# Substitutions in a minibinder against a Burkholderiales putative transcriptional regulator

The target is a putative transcriptional regulator from Burkholderiales, or possibly one domain of it.

Target sequence: MNKRNLFSEMMEGFDALQAEREGKLTLKRTSLEHRPMPRLSAEEVANIRRKLNVSQQVFARQLRIEARTIANWEQGISRPNAQASILLKLVECYPELLDKIGKL

Starting binder: HSFEEKIRALAALLMEMVEDLAREAEFLRERGVSREEARRRLEEMTERYAAGLSEKDAELARSVGRDQIEEALEEFPQ

Backbone model:
């Protein structure tokens, strides 16, 4: 049985935390969809990948996400959400994290 | 095991910081705090989160915090 990769575990944890905080904010405020959140730009994603010296396909494989998703982010078709953006900054800061995520 | 636990804790702290900055920014905006004063207060909040982190992790926290603050400040009047 394969372990869940660290990236997916962190994304799931962030999703659960976000949902809990939205519930608390809903008690005080009713509109959360327009709250500014940090999201990496297409150039920033590409720069992180190039700094790590990996192809889009290798990057996606190590993160255990689809290569199309990485390509879409780098083309500006979509942007990583706040959680993914923070995780990508973590991988940039700790390049060994990419390898550890990929070893499942 | 220890490295993965550290990264999870750091990631959770960064997300908590981002959410706190967003809430504080909206609070300051609703009270009519100027953009310049809001920036100072939000940067102080970032520094409180960065306190006690290694120099490397503190720089990461400041980078994440700076991005959130700039996004939030776009909602402020001049």
């Amino acid at each position: 049985m394969n372990k869940r990769n660290l990236f997916s575990e962190m994304m799931e944890g962030f999703d659960a935390l976000q949902a809990e905080r939205e519930g608390k904010l809903t008690l005080k405020r009713t509109s959360l969809e327009h709250r500014p959140m940090p999201r990496l730009s297409a150039e920033e994603v590409a720069n992180i990948r190039r700094k790590l010296n990996v192809s889009q396909q290798v990057f996606a494989r190590q993160l255990r996400i689809e290569a199309r998703t990485i390509a879409n982010w780098e083309q500006g078709i979509s942007r990583p959400n706040a959680q993914a953006s923070i995780l990508l900054k973590l991988v940039e800061c700790y390049p060994e994290l990419l390898d550890k995520i990929g070893k499942l | 095991h220890s490295f993965e636990e550290k990264i999870r804790a750091l990631a959770a702290l960064l997300m908590e910081m981002v959410e706190d900055l967003a809430r504080e920014a909206e609070f300051l905006r609703e009270r009519g705090v100027s953009r310049e004063e809001a920036r100072r207060r939000l940067e102080e909040m970032t520094e409180r989160y960065a306190a006690g982190l290694s120099e490397k992790d503190a720089e990461l926290a400041r980078s994440v915090g700076r991005d959130q603050i700039e996004e939030a400040l776009e909602e402020f009047p001049q």

Every structure and binding outcome here is a computational prediction, not a measurement.

## Step 1: A12→R

Problem: What does A12→R do in the binder's first helix?

Solution: Predicted binding is essentially unchanged, so the starting design remains the reference. Alanine grazes target F14, and arginine merely brushes F14 and L17, finding no charged partner.

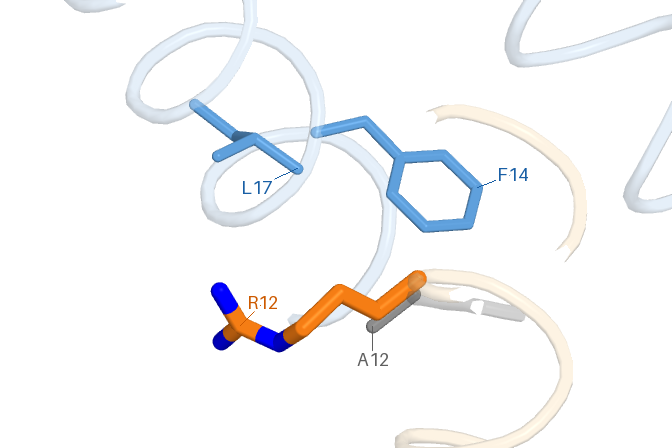
A12→R beside target F14 and L17, with the old side chain gray, the new one orange and target residues blue. Here and below, any dashes link polar atoms that lie close in one sampled model; the text goes by what most predictions agree on, which may be fewer bonds.

## Step 2: F3→V, K6→R, E26→D

Problem: How does helix 1 respond to F3→V, K6→R and E26→D?

Solution: The calculation strongly disfavors the trio. In the reference, F3 rests against target Y94, E96, L97 and K100, K6 hydrogen-bonds to Y94, and E26 has no steady partner. The variant cannot be placed reliably, so its contacts are unknown. Losing the large ring may contribute.

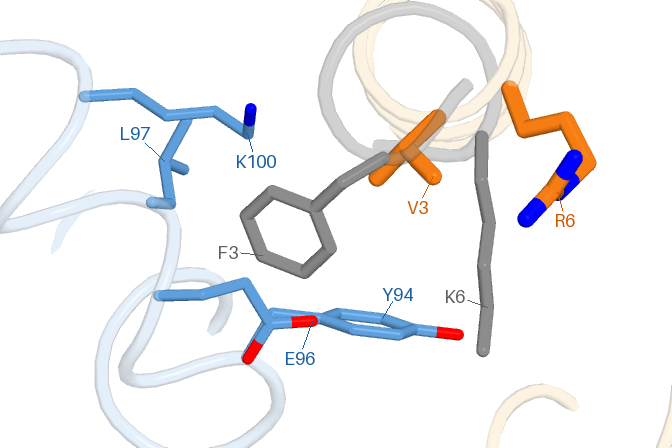
F3→V and K6→R with target Y94, E96, L97 and K100.

## Step 3: A22→V, E26→A, L60→A

Problem: What follows from A22→V and E26→A in helix 1, with L60→A in helix 3?

Solution: Predicted binding is greatly reduced. L60 lies against target K89, L90 and C93, whereas alanine only skims the last two, plausibly leaving a gap. Position 22 trades target R35 for P36, and position 26 still has no partner. Binder K6 and Q68 also lose their hydrogen bonds.

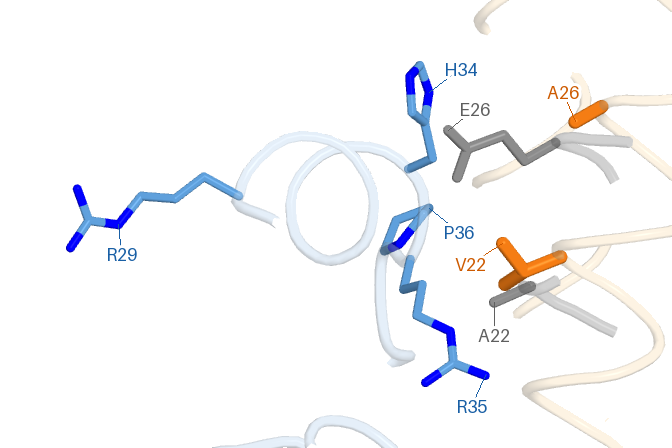
A22→V and E26→A with target R29, H34, R35 and P36.

## Step 4: A11→E, E16→W, E26→Y

Problem: Does helix 1 suit A11→E, E16→W and E26→Y?

Solution: The set is disfavored by the calculation. Position 11 moves from target F14 to L90, putting a charge against a hydrophobic side chain, which may be costly. Positions 16 and 26 make no steady contact before or after.

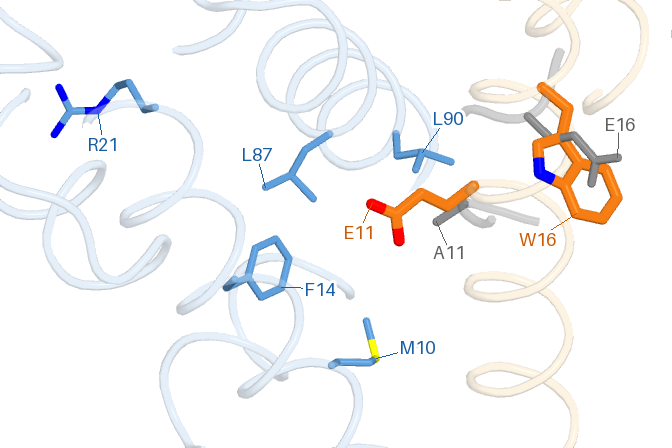
A11→E and E16→W with target M10, F14, R21, L87 and L90.

## Step 5: F3→E, A11→L, R23→L

Problem: What happens when helix 1 takes F3→E, A11→L and R23→L?

Solution: Predicted binding is sharply reduced. E3 gives up the ring's contacts for a salt bridge with target K100, while sitting near the like-charged E96. L11 extends beyond target F14 to M10, I86, L87 and L90, and L23 replaces a like-charge approach to target R35 with packing against L32 and R35. Those gains may be outweighed by losing F3 and the hydrogen bond from binder K6 to target Y94.

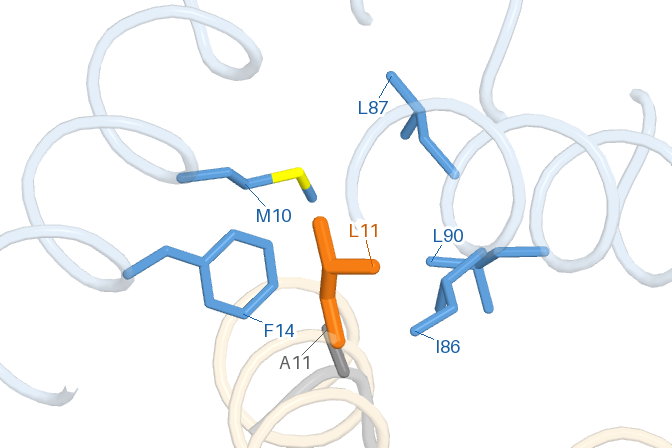
A11→L among target M10, F14, I86, L87 and L90.

## Step 6: S63→W

Problem: How does S63→W fare in helix 3?

Solution: It is heavily disfavored by the calculation. Serine hydrogen-bonds to target K89, while tryptophan leans on L40 and K89. The binder shifts, and its D67 loses a salt bridge to K89, suggesting that the ring is too bulky here.

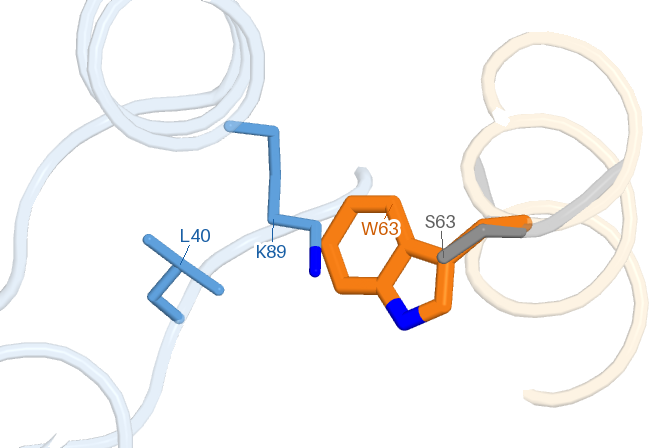
S63→W beside target L40 and K89.

## Step 7: L10→N

Problem: What is the effect of L10→N in helix 1?

Solution: Predicted binding is reduced. Leucine nestles against target L90, but asparagine makes only glancing contact with L90 and Y94. A shorter, polar side chain probably covers this hydrophobic spot poorly.

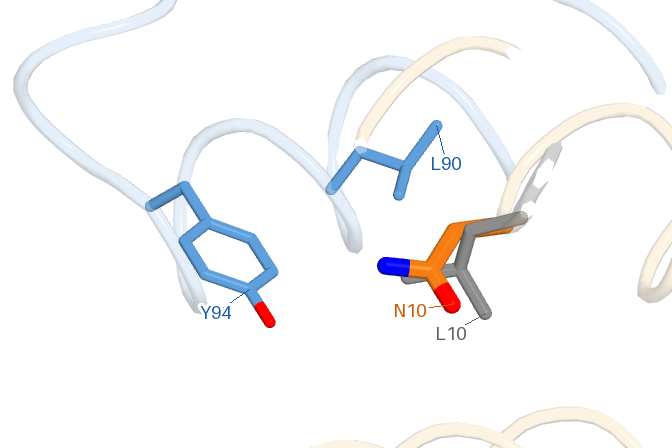
L10→N near target L90 and Y94.

## Step 8: F3→M

Problem: What does F3→M do at the start of helix 1?

Solution: The calculation disfavors it. Methionine keeps target Y94 and E96 but loses L97 and K100. Although hydrophobic, its flexible chain seems to fill the site less well than a flat ring.

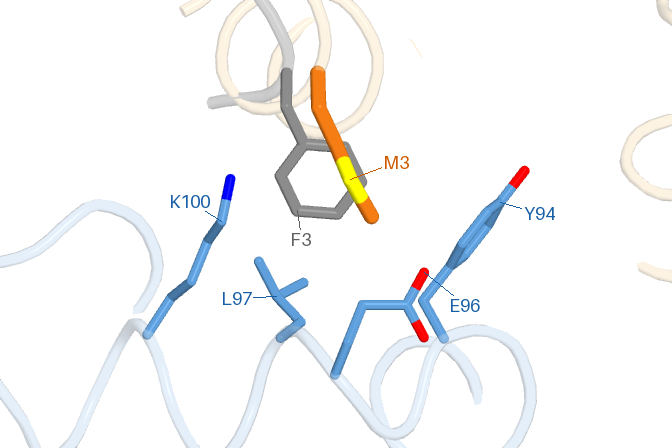
F3→M with target Y94, E96, L97 and K100.

## Step 9: E75→F

Problem: How does helix 3 respond to E75→F?

Solution: Predicted binding is about the same, and the substitution is not kept. Both side chains touch target P36, and the ring finds no further partner.

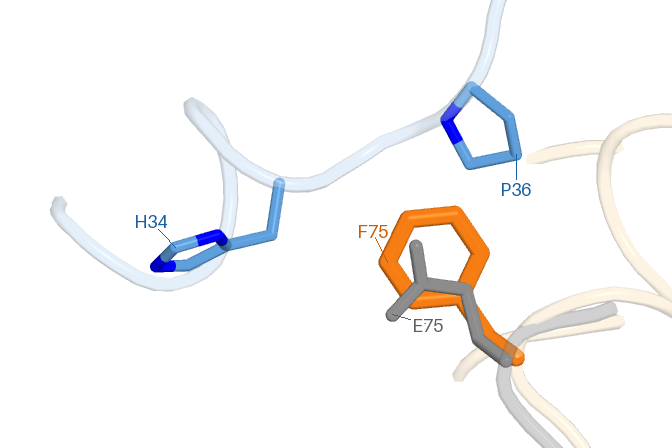
E75→F near target H34 and P36.

## Step 10: F3→L

Problem: What does F3→L do to the binder?

Solution: Predicted binding is reduced. Leucine retains target Y94, E96 and K100 but misses L97, and binder E19 loses its salt bridge to target R21. Together with methionine, this suggests that hydrophobicity alone is insufficient at position 3.

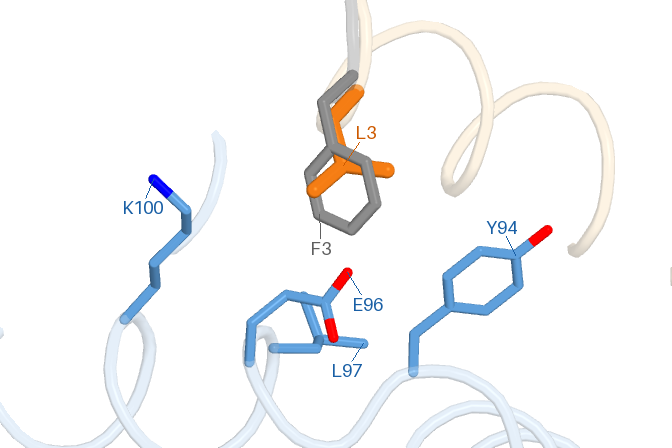
F3→L with target Y94, E96, L97 and K100.

## Step 11: L60→D

Problem: What comes of L60→D in helix 3?

Solution: The calculation strongly disfavors it, and yields no dependable bound arrangement. Leucine covers target K89, L90 and C93. Despite the nearby lysine, this spot probably needs nonpolar bulk, which both aspartate and the earlier alanine lack.

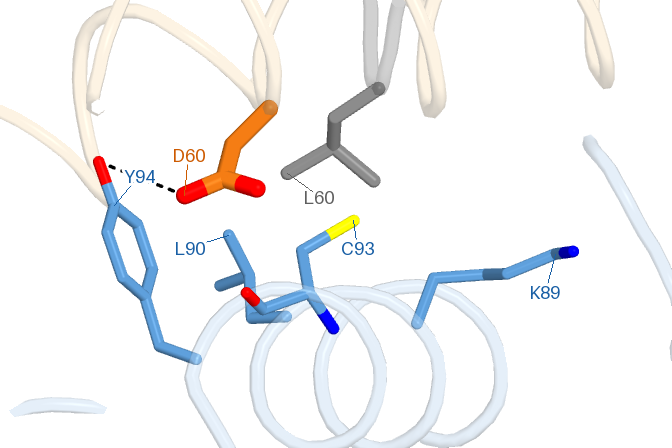
L60→D with target K89, L90, C93 and Y94.

## Step 12: A22→G, D67→I, E74→K

Problem: How does A22→G in helix 1 combine with D67→I and E74→K in helix 3?

Solution: Predicted binding is greatly improved, and this design becomes the reference. D67 forms a salt bridge with target K89 but sits near the like-charged E44. Isoleucine instead lies against P38 and K89, and binder V64 and Q68 gain contacts with target K89 and M37, respectively.

Position 22 leaves target R35 and just grazes P36, while position 74, previously unengaged, approaches the like-charged R79. Nonpolar packing at 67 is a plausible source of the gain, but no substitution is tested alone.

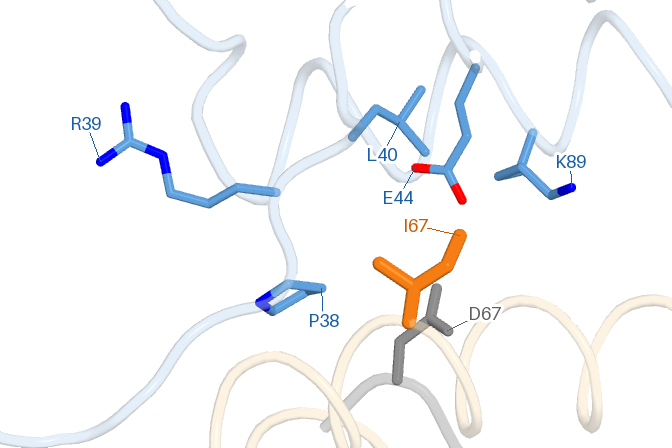
D67→I with target P38, R39, L40, E44 and K89.

## Step 13: E26→V

Problem: What does E26→V do in helix 1?

Solution: It is favored by the calculation and joins the reference. After step 12, E26 forms a salt bridge with target R35. Valine rests against that arginine instead, and binder V64 gains contact with target P38. An exposed salt bridge may be worth less than a snug nonpolar fit along this loop.

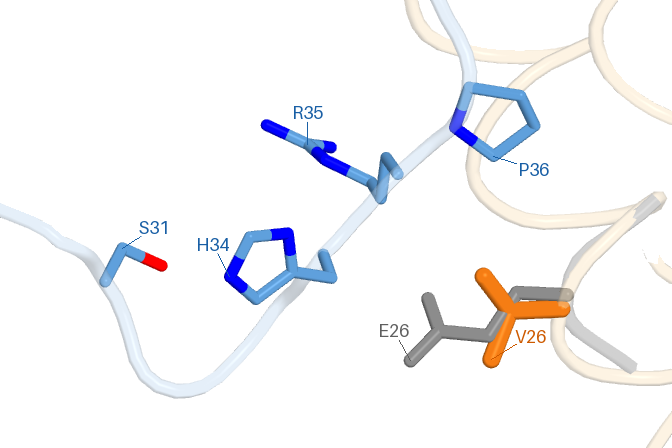
E26→V with target S31, H34, R35 and P36.

## Step 14: K6→H, M15→Q, A72→G

Problem: What follows from K6→H and M15→Q in helix 1, with A72→G in helix 3?

Solution: Predicted binding is much reduced. Histidine keeps the hydrogen bond to target Y94 but loses lysine's packing against it. Position 15 still only brushes target I86, now with Q83 too. Glycine loosens alanine's contact with target P36 and may destabilize the helix, while binder V64 loses target P38.

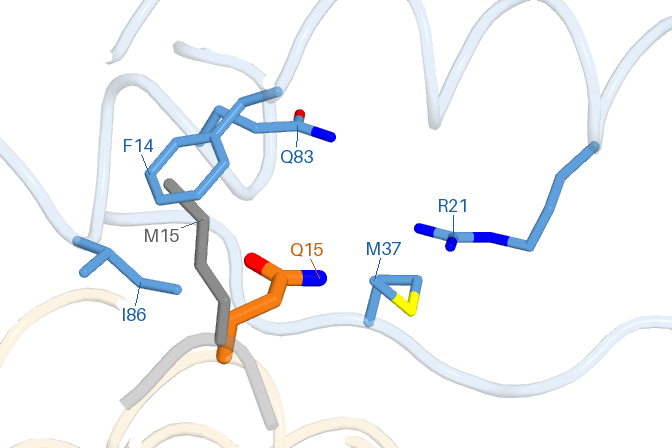
M15→Q with target F14, R21, M37, Q83 and I86.

## Step 15: L14→F, L60→V, A72→G

Problem: How does L14→F in helix 1 fare alongside L60→V and A72→G in helix 3?

Solution: The combination is strongly disfavored by the calculation. Position 14 keeps target I86 and L90, and position 60 keeps K89 and C93, so their contacts do not explain the drop. G72 again eases off target P36. Binder V26 and V64 lose their contacts with that loop, and K56 loses its hydrogen bond to the target C93 backbone.

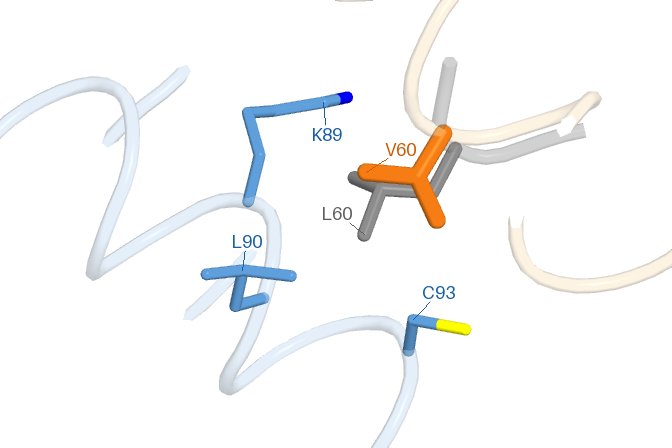
L60→V beside target K89, L90 and C93.

## Step 16: E19→W, I67→K, A72→I

Problem: What happens with E19→W in helix 1, plus I67→K and A72→I in helix 3?

Solution: Predicted binding is reduced. Position 19 exchanges its salt bridge with target R35 for contacts with Q18, R21, E22 and L25. K67 keeps target P38, reaches L40 and pairs with E44, but leaves K89 and nears the positive R79. I72 loses target P36, and binder R23 and V26 lose R35, suggesting a looser hold on the loop.

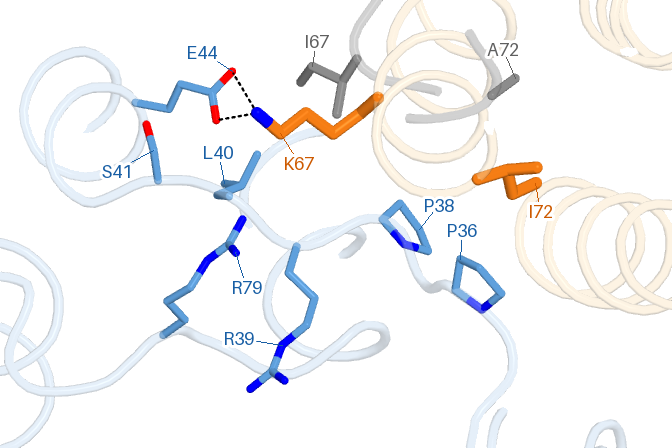
I67→K and A72→I with target P36, P38, L40, E44 and R79.

## Step 17: F3→M, L14→I, A25→Q

Problem: How does helix 1 respond to F3→M, L14→I and A25→Q?

Solution: The calculation disfavors them. M3 holds target E96 and L97 but loses Y94 and K100, I14 keeps I86 but loses L90, and position 25 stays against P36. F3→M was already unfavorable alone, so it probably contributes here.

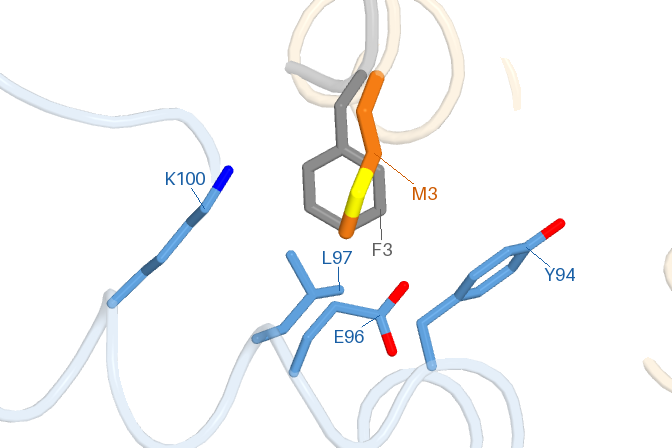
F3→M with target Y94, E96, L97 and K100.

## The best design and what this target wants

The best design comes from step 13. It carries A22→G, E26→V, D67→I and E74→K, with a confidently modelled interface and predicted binding greatly improved over the start.

Final binder: HSFEEKIRALAALLMEMVEDLGREAVFLRERGVSREEARRRLEEMTERYAAGLSEKDAELARSVGRIQIEEALKEFPQ

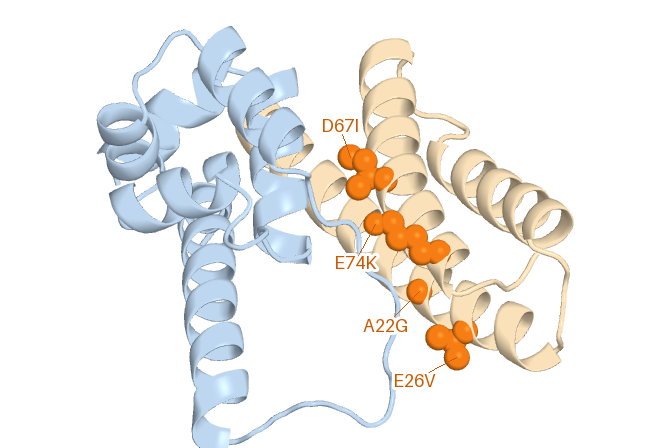
The final complex, with the target pale blue, the binder pale orange and the substituted side chains as orange spheres.

Against the target's helical surface from I86 to K100, the predictions favor an aromatic F3, a hydrophobic L10 and L60, and a small, hydrogen-bonding S63. Binder L14 covers target I86 and L90, while K6, K56 and D57 supply hydrogen bonds around target C93 and Y94.

Along the target's R35 to P38 loop, they favor compact nonpolar side chains: valine at binder position 26 and, on evidence from combined substitutions, isoleucine at 67 and alanine at 72. Binder V18, V64 and Q68 also hold this loop.

The predictions argue against trading F3 for an aliphatic side chain, putting polar or charged groups at 10 or 60, or adding a bulky ring at 63. The substitutions tried at peripheral positions 12 and 75 make little computed difference.